The target is the large ribosomal subunit protein eL18 from the archaeal group Nitrososphaerota, and the sequence used may cover only one domain of it. The site combines a largely hydrophobic patch around the N-terminal helices with nearby strands and loops, whose backbone offers hydrogen-bonding partners. The binder is a nanobody, with three binding loops called CDR1, CDR2 and CDR3.

Target sequence: MMFANTMVDNTIWTLRSAFKKNKAPIWRALEEELAGPRANRREINVRRLAEITKAGEVVVIPGKILGTGSLGHKLTICAFSISETAAKKVVESGGKVVTFEDLIKKHPDGKGVRIIG

Starting nanobody: EVQLVESGGRLVRTGGSLRLSCAASGFISPVYDMGWFRQAPGKEREVVAAINASGTSTTHASFVKGRFTISRDNAKNTVYLQMNSLKPEDTAVYYCAATFSIFVGSESDYDYWGQGTQVTVSS

In silico complex, binder last:
């Protein structure tokens, strides 16, 4: 049985289109991470995220966010995957989890968005 | 706590149509992808369709292409599966599932599952 991974393909297309429209290197970098042959995605837990970020930052993780640790400040986060425990900690700290579409809509030129990992 | 409740499963004749609903509640974030799975007796659970959080992207398994359509109404936190041209081989328990991942192709990608609703297609 074949199930096309069209959610991944749509995300790749969205990033590619954003790069072509705005020439922001961040969208190409994310597209290459998602489209590449590498099986491993970066993993980062909440403890490490808290150590390397500041309140109010907008961050994108080309990988999975895991729930270990504590987050003590507001972040806007976009990732390929996030565990429920991690998502809960982000929201409880006053932040939010956003889609790639929303991230690009708010930051089409990539200004103010930081790749973590 | 997150709950997914399927409804709408029933007996229909071959060629008939049916719409399943999945009411979602208790999510801590609106950013979640949804999928429909099915499990026939003696078979493994298999993905039928998936839809992203905004509802702008969908995918369907090749065995249901053109017959089933996944959709969602985020104002109601409800996901639907419209099933047309039903065949006896579509008989199964149908489950909805949710994930905070853009990877939606397998059972292991999903964190939350409903209890299932029975669909039976007679000849």
């Amino acid at each position: 049985m074949m199930f096309a991974n069209t959610m991944v393909d749509n995300t790749i297309w969205t990033l590619r289109s954003a790069f072509k429209k705005n020439k922001a290197p961040i969208w190409r970098a994310l597209e290459e991470e998602l489209a590449g042959p590498r099986a491993n995605r970066r993993e980062i837990n909440v403890r490490r995220l808290a150590e390397i970020t500041k309140a109010g930052e907008v961050v994108v993780i080309p990988g999975k966010i895991l729930g270990t640790g504590s987050l003590g400040h507001k972040l806007t986060i976009c990732a390929f995957s996030i565990s429920e425990t991690a998502a809960k900690k982000v929201v409880e700290s006053g932040g939010k989890v956003v889609t790639f579409e929303d991230l690009i809509k708010k930051h089409p030129d990539g200004k103010g968005v930081r790749i973590i990992g | 706590e997150v709950q997914l409740v399927e409804s709408g499963g029933r007996l229909v004749r071959t060629g008939g149509s049916l719409r399943l609903s999945c009411a979602a509640s208790g999510f801590i974030s609106p950013v979640y992808d949804m999928g429909w799975f099915r499990q026939a007796p003696g078979k493994e659970r298999e993905v039928v369709a998936a839809i992203n959080a905004s509802g702008t992207s969908t995918t369907h398994a090749s065995f249901v292409k053109g017959r089933f359509t996944i959709s969602r109404d985020n104002a109601k936190n409800t996901v639907y599966l419209q099933m047309n041209s039903l065949k006896p081989e579509d008989t199964a328990v149908y489950y909805c599932a949710a994930t905070f991942s853009i990877f939606v192709g397998s059972e292991s990608d999903y964190d939350y599952w409903g209890q299932g609703t029975q669909v039976t297609v007679s000849s």

Every structure and binding outcome described here is a computational prediction, not a measurement. Residues are numbered sequentially along each chain, without an antibody numbering scheme. Each step mutates the incumbent, the best nanobody so far.

Step 1 combines V31L in CDR1 with N52K and T56Y in CDR2. Val31 rests on the target's Val97, Val98 and Thr99, Asn52 grazes its Met7, Asn10 and Glu101, and Thr56 just reaches Glu101. The variant is predicted to bind far more weakly and is dropped. It cannot be placed reliably on the target, so contacts offer no explanation. All three side chains grow, which makes crowding a possibility.

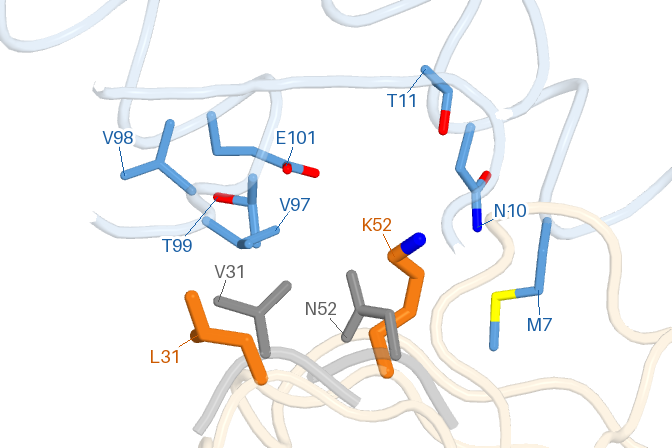
V31L and N52K, with old side chains in gray, new ones in orange and target residues, including Met7, Val97 and Glu101, in blue. In every panel, a dashed line is a polar contact in that particular model; the text follows the consensus of the predictions, so the two can differ.

Step 2 makes S57G in CDR2, and S101N and G105T in CDR3. Ser57 lies against target Asn10 and Ser101 against target Ser81, while Gly105 brushes target Phe3. Predicted affinity is about the same, and the incumbent stays. Gly57 and Asn101 make only faint contact, but binder Thr105 reaches target Met1 and binder Phe103 meets target Arg41. Gains and losses may roughly cancel.

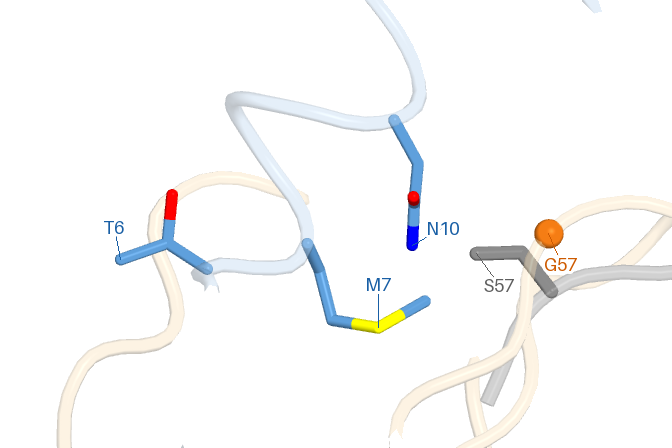
S57G beside target Thr6, Met7 and Asn10.

Step 3 tries V104L, at a CDR3 valine that leans on target Met7. This design is predicted to bind worse, so valine remains. No dependable model of the complex emerges. Leucine is also hydrophobic, but it is longer and branches farther from the backbone, suggesting that shape matters here.

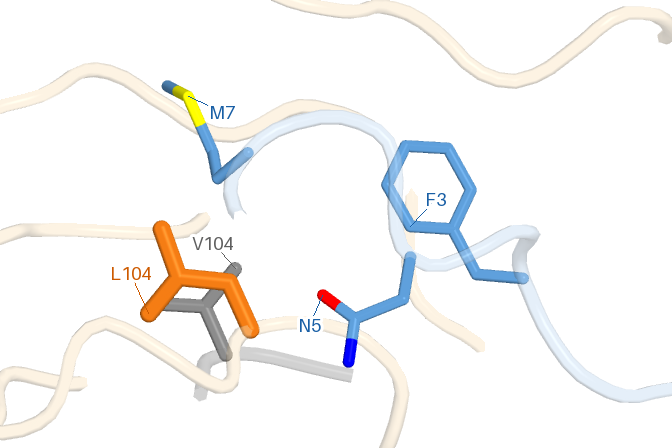
V104L with target Phe3, Asn5 and Met7.

Step 4 is I102M. In CDR3, Ile102 nestles against the target's Leu34 and Phe80 and forms a backbone-to-backbone hydrogen bond with the latter. Predicted affinity is lower, and the mutation is discarded. The binding pose is uncertain, but isoleucine's branch next to the backbone favors an extended chain, and flexible methionine may support the pairing less well.

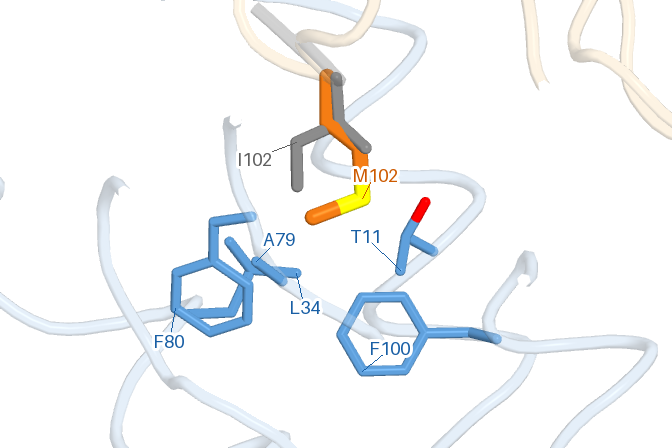
I102M among target Thr11, Leu34, Phe80 and Phe100.

Step 5 brings together V31I, V104I and G105L. Val31 covers the target's Val97 to Thr99, Val104 touches its Met7, and Gly105 skims its Phe3. The result is predicted to bind more weakly, leaving the incumbent in place. Without a trustworthy pose, the loss cannot be traced to a contact, and any of the three mutations could be responsible.

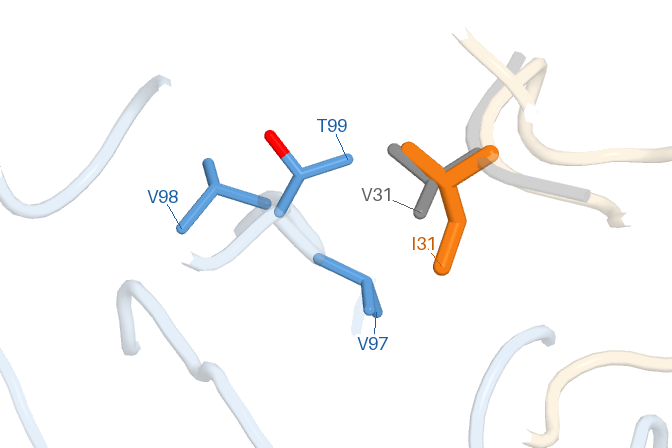
V31I next to target Val97, Val98 and Thr99.

Step 6 introduces D33N in CDR1, where Asp33 has no consistent contact with the target. The variant is predicted to bind more tightly and becomes the incumbent. Asn33 now lies against target Met7. Asparagine has nearly the shape of aspartate without the charge, so the likely benefit is that a neutral amide costs less to pull out of water beside a nonpolar side chain.

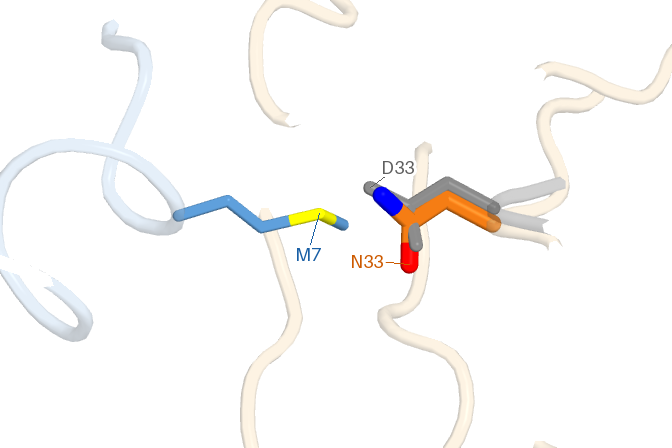
D33N and target Met7.

Step 7 alters CDR2 with A53L, S57T and T59V. Ala53 hardly reaches target Thr99, and Ser57 rests on target Asn10. Thr59 contacts the target's Phe3 and Ala4 and hydrogen-bonds to its Thr6. Predicted affinity is much higher, and all three mutations are carried forward.

Thr57 touches target Met7 and hydrogen-bonds to Asn10, Val59 sits on target Phe3 and Thr6, and Leu53 still only grazes Thr99. CDR1 changes too. As binder Val31 lets go of target Val97 and Thr99, binder Tyr32 settles on Val97 and hydrogen-bonds to the backbone of target Ala79 and Val98. Part of the gain may therefore be indirect, and no single mutation can take the credit.

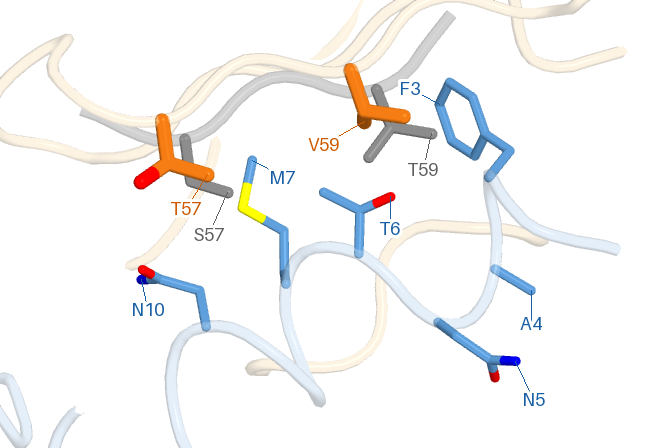
T59V and S57T near target Phe3, Thr6, Met7 and Asn10.

Step 8 applies S29E, Y32I and L53Y. Ser29 hydrogen-bonds to the backbone of target Val97, Tyr32 has the backbone bonds just described, and Leu53 is at the fringe of target Thr99. The design is predicted to bind far worse and is set aside. Tyr53 gains a fuller contact with Thr99, but Glu29 loses its hydrogen bond and Ile32 has no stable partner. The backbone pairing of binder Phe100 with target Ile82 also goes. Losing the CDR1 anchors is the likeliest cause.

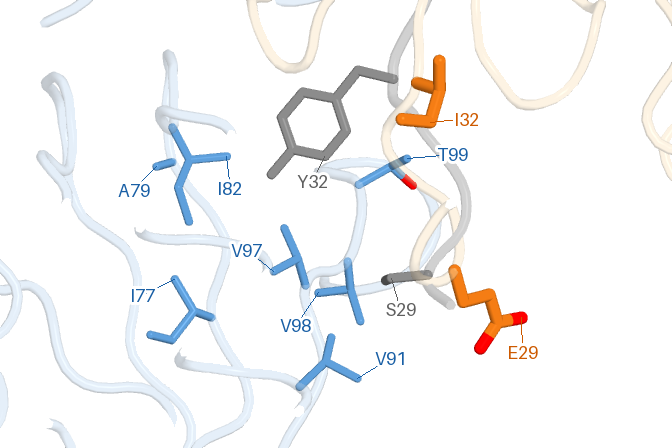
Y32I and S29E with target Ala79, Val97, Val98 and Thr99.

Step 9, V59T, restores the original residue where Val59 meets target Phe3 and Thr6. Predicted affinity is essentially unchanged, and the incumbent keeps valine. The similarly shaped threonine touches the same partners, although binder Thr57 loses its hydrogen bond to target Asn10. This reversal suggests that neither Val59 nor that bond is essential to the gain in step 7.

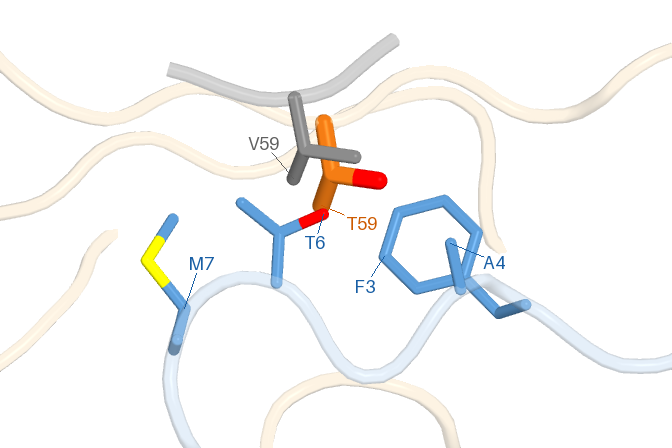
V59T beside target Phe3, Ala4, Thr6 and Met7.

Step 10 combines N52L, S101Q and I102Y. Asn52 now contacts target Met7, and Ser101 contacts target Ser81. Ile102 sits among the target's Thr11, Leu34, Phe80 and Phe100, its backbone paired with Phe80. Much weaker binding is predicted, so the incumbent stands. The complex has no reliable pose. Tyrosine may be too bulky and polar for isoleucine's niche, though the other mutations could contribute.

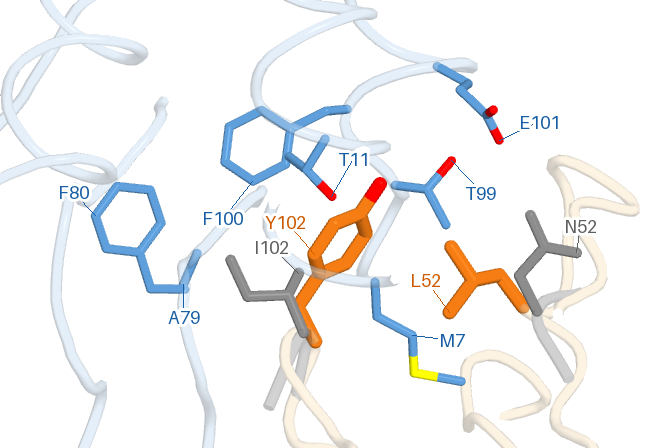
I102Y and N52L with target Met7, Thr11, Phe80 and Phe100.

Step 11 makes I28W, N33V and L53Q. Ile28 touches target Val91, Asn33 touches target Met7, and Leu53 brushes target Thr99. The variant is predicted to bind about equally well and is not adopted. Trp28 spans target Lys88 and Val91, Val33 keeps the Met7 contact, and Gln53 rests on Thr99. These positions seem tolerant, and valine at 33 fits the idea that removing the charge is what counts.

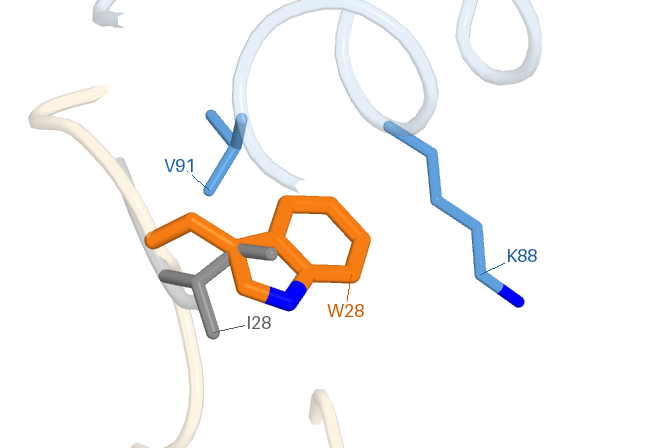
I28W alongside target Lys88 and Val91.

Step 12 tests F103E in CDR3, where the ring of Phe103 lies against the target's Val8, Asn40 and Phe80. Predicted affinity is far lower, and phenylalanine is retained. Glu103 gives up those partners and forms salt bridges with target Arg38 and Arg41. Charge pairs at a surface compete with water, and these probably cannot repay the lost aromatic packing.

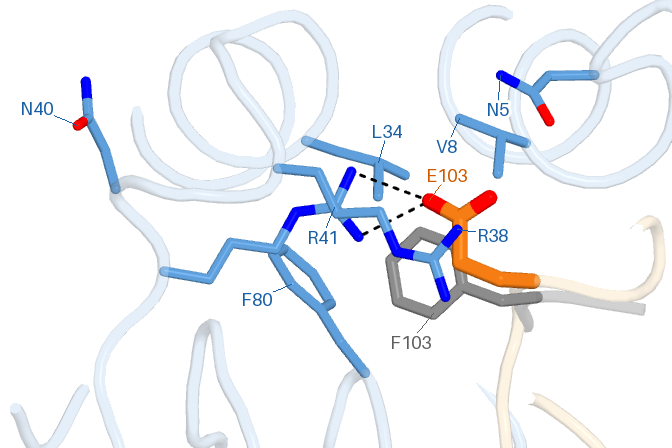
F103E with target Val8, Arg38, Asn40, Arg41 and Phe80.

Step 13 is Y32L. Tyr32 lies across the target's Val97 to Thr99 and hydrogen-bonds to the backbone of its Ala79 and Val98. The mutant is predicted to bind much more weakly and is rejected. Leu32 finds no lasting contact, and binder Ser29 loses its bond to target Val97. This single mutation isolates the tyrosine's value: leucine apparently lacks the reach of the ring, and its side chain cannot hydrogen-bond.

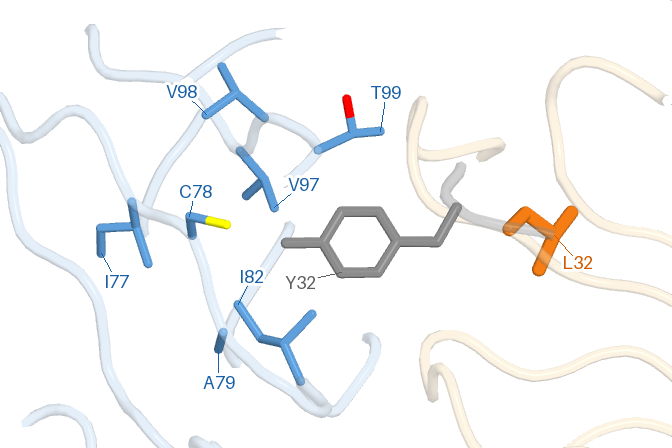
Y32L near target Ala79, Val97, Val98 and Thr99.

Step 14, S101T, adds a methyl group to a serine that rests on target Ser81. The design is predicted to bind far worse, so serine stays. Thr101 keeps that contact and gains a hydrogen bond to the backbone of target Phe80. However, binder Ser29 and Tyr32 lose their bonds to target Val97 and Val98, respectively. Since asparagine is tolerated within step 2, on an earlier incumbent, the trouble may be threonine's branching shifting the fit, more than its size.

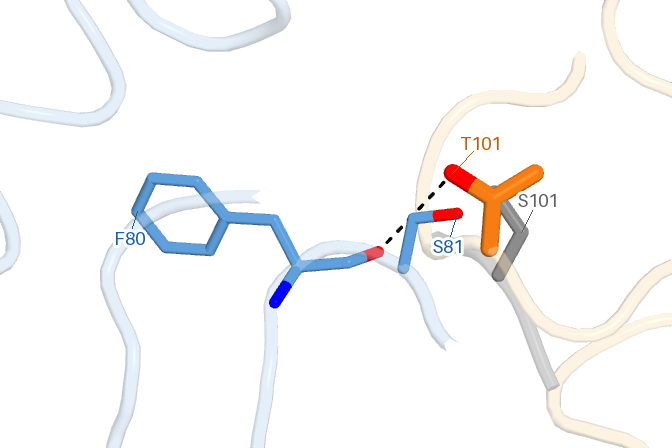
S101T with target Phe80 and Ser81.

Step 15 tries Y32P, replacing the tyrosine that links target Ala79 with the Val97 to Thr99 stretch. Predicted affinity is much lower, and the incumbent is unchanged. Pro32 makes no steady contact, and the hydrogen bonds from binder Ser29 to target Val97 and from binder Phe100 to target Ile82 disappear. Like isoleucine and leucine, proline probably cannot stand in for the ring and hydroxyl, and it may also distort the loop.

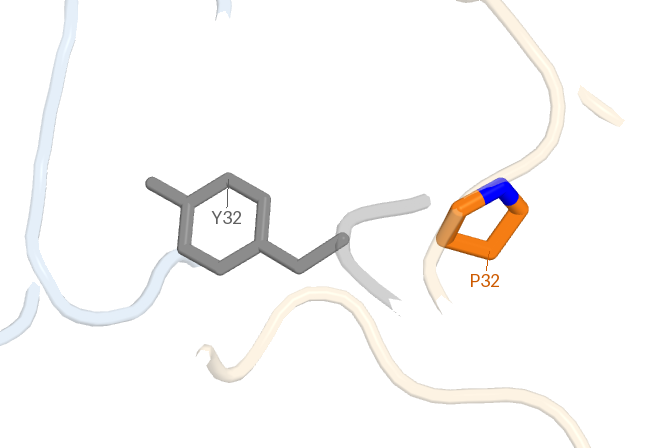
Y32P, with the earlier binder superimposed on the new pose.

Step 16 changes CDR1 through I28Y, S29L and N33H. Ile28 meets target Val91, Ser29 bonds to the backbone of target Val97, and Asn33 lies on target Met7. This combination is predicted to bind far more weakly and is not kept. Its placement is too uncertain to read contacts from. Loss of the serine hydroxyl and crowding by larger residues are both plausible causes.

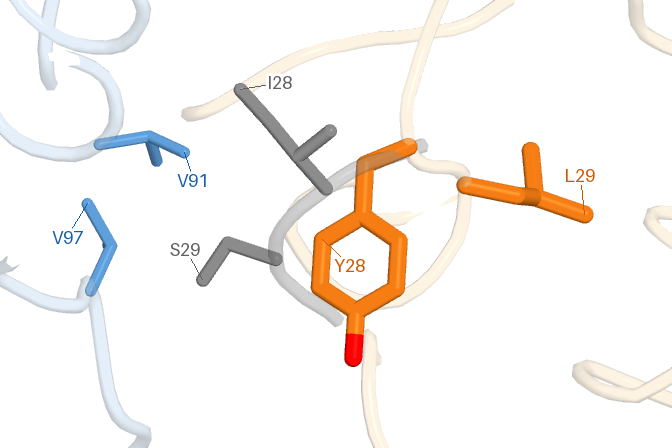
I28Y and S29L beside target Val91 and Val97.

Step 17 introduces G105Y at a glycine that only skims target Phe3 and Ala4. The variant is predicted to bind worse, and glycine remains. Tyr105 rests on target Phe3 and Asn5, but binder Ala50 loses Phe3 and binder Ile102 loses target Thr11. The ring seems to make its contacts at the expense of existing ones.

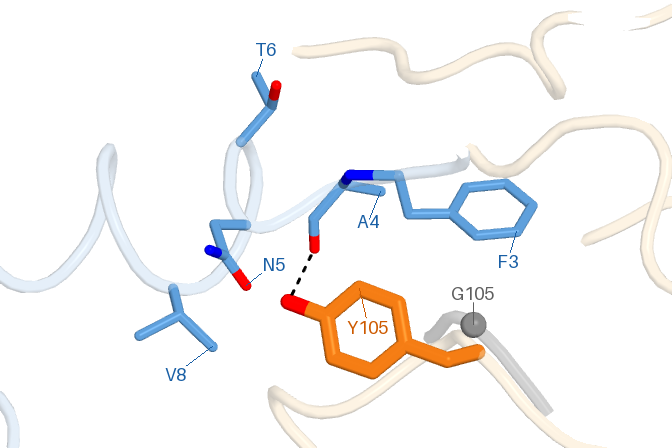
G105Y with target Phe3, Ala4 and Asn5.

Step 18, V104A, shortens the valine that leans on target Met7. Predicted affinity is far lower, so the mutation is dropped. Ala104 still touches Met7, yet binder Tyr32 loses its packing against target Val97 and Val98, and binder Ser29 loses its hydrogen bond. Since the larger leucine also fares poorly, valine may act as a spacer that sets how the nanobody sits.

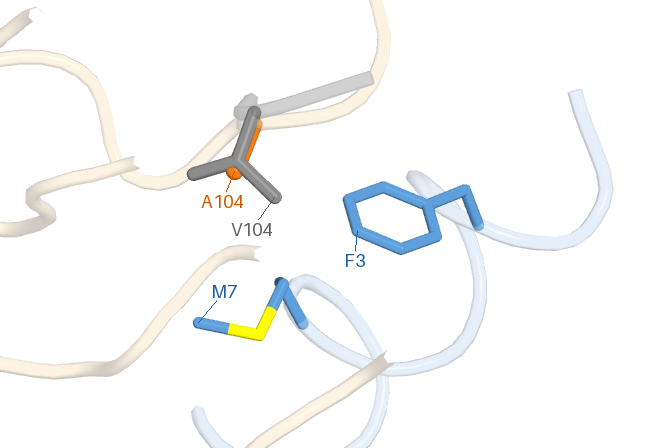
V104A next to target Phe3 and Met7.

The best design overall is the incumbent from step 7, which carries D33N, A53L, S57T and T59V. It is predicted to bind far more tightly than the starting nanobody, and its interface is modelled with confidence.

Final nanobody: EVQLVESGGRLVRTGGSLRLSCAASGFISPVYNMGWFRQAPGKEREVVAAINLSGTTTVHASFVKGRFTISRDNAKNTVYLQMNSLKPEDTAVYYCAATFSIFVGSESDYDYWGQGTQVTVSS

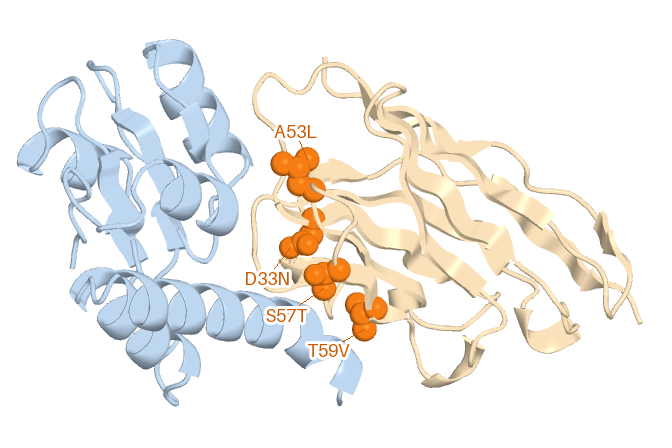
The final complex, with the target in pale blue, the binder in pale orange and the side chains that differ from the start as orange spheres.

The predictions favor a binder that both hydrogen-bonds to this target's backbone and fits its hydrophobic patch closely. In CDR1, that means tyrosine at 32, reaching target Ala79 and Val97 to Thr99, probably helped by serine at 29. In CDR3, binder Phe100 and Ile102 pair with the backbone of target Ile82 and Phe80. The preferred side chains there are a small serine at 101, a branched isoleucine at 102, an aromatic ring at 103 and a valine at 104.

Around target Met7, the models favor an uncharged residue at binder position 33, with the compact Thr57 and either valine or threonine at 59 nearby. Binder positions 28 and 53 appear more permissive. The predictions argue against aliphatic replacements for Tyr32, threonine at 101, trading the ring at 103 for salt bridges, resizing Val104 and placing a bulky ring at 105. A new contact is best judged across the whole interface, because several mutations that add one lose others and lower the predicted affinity.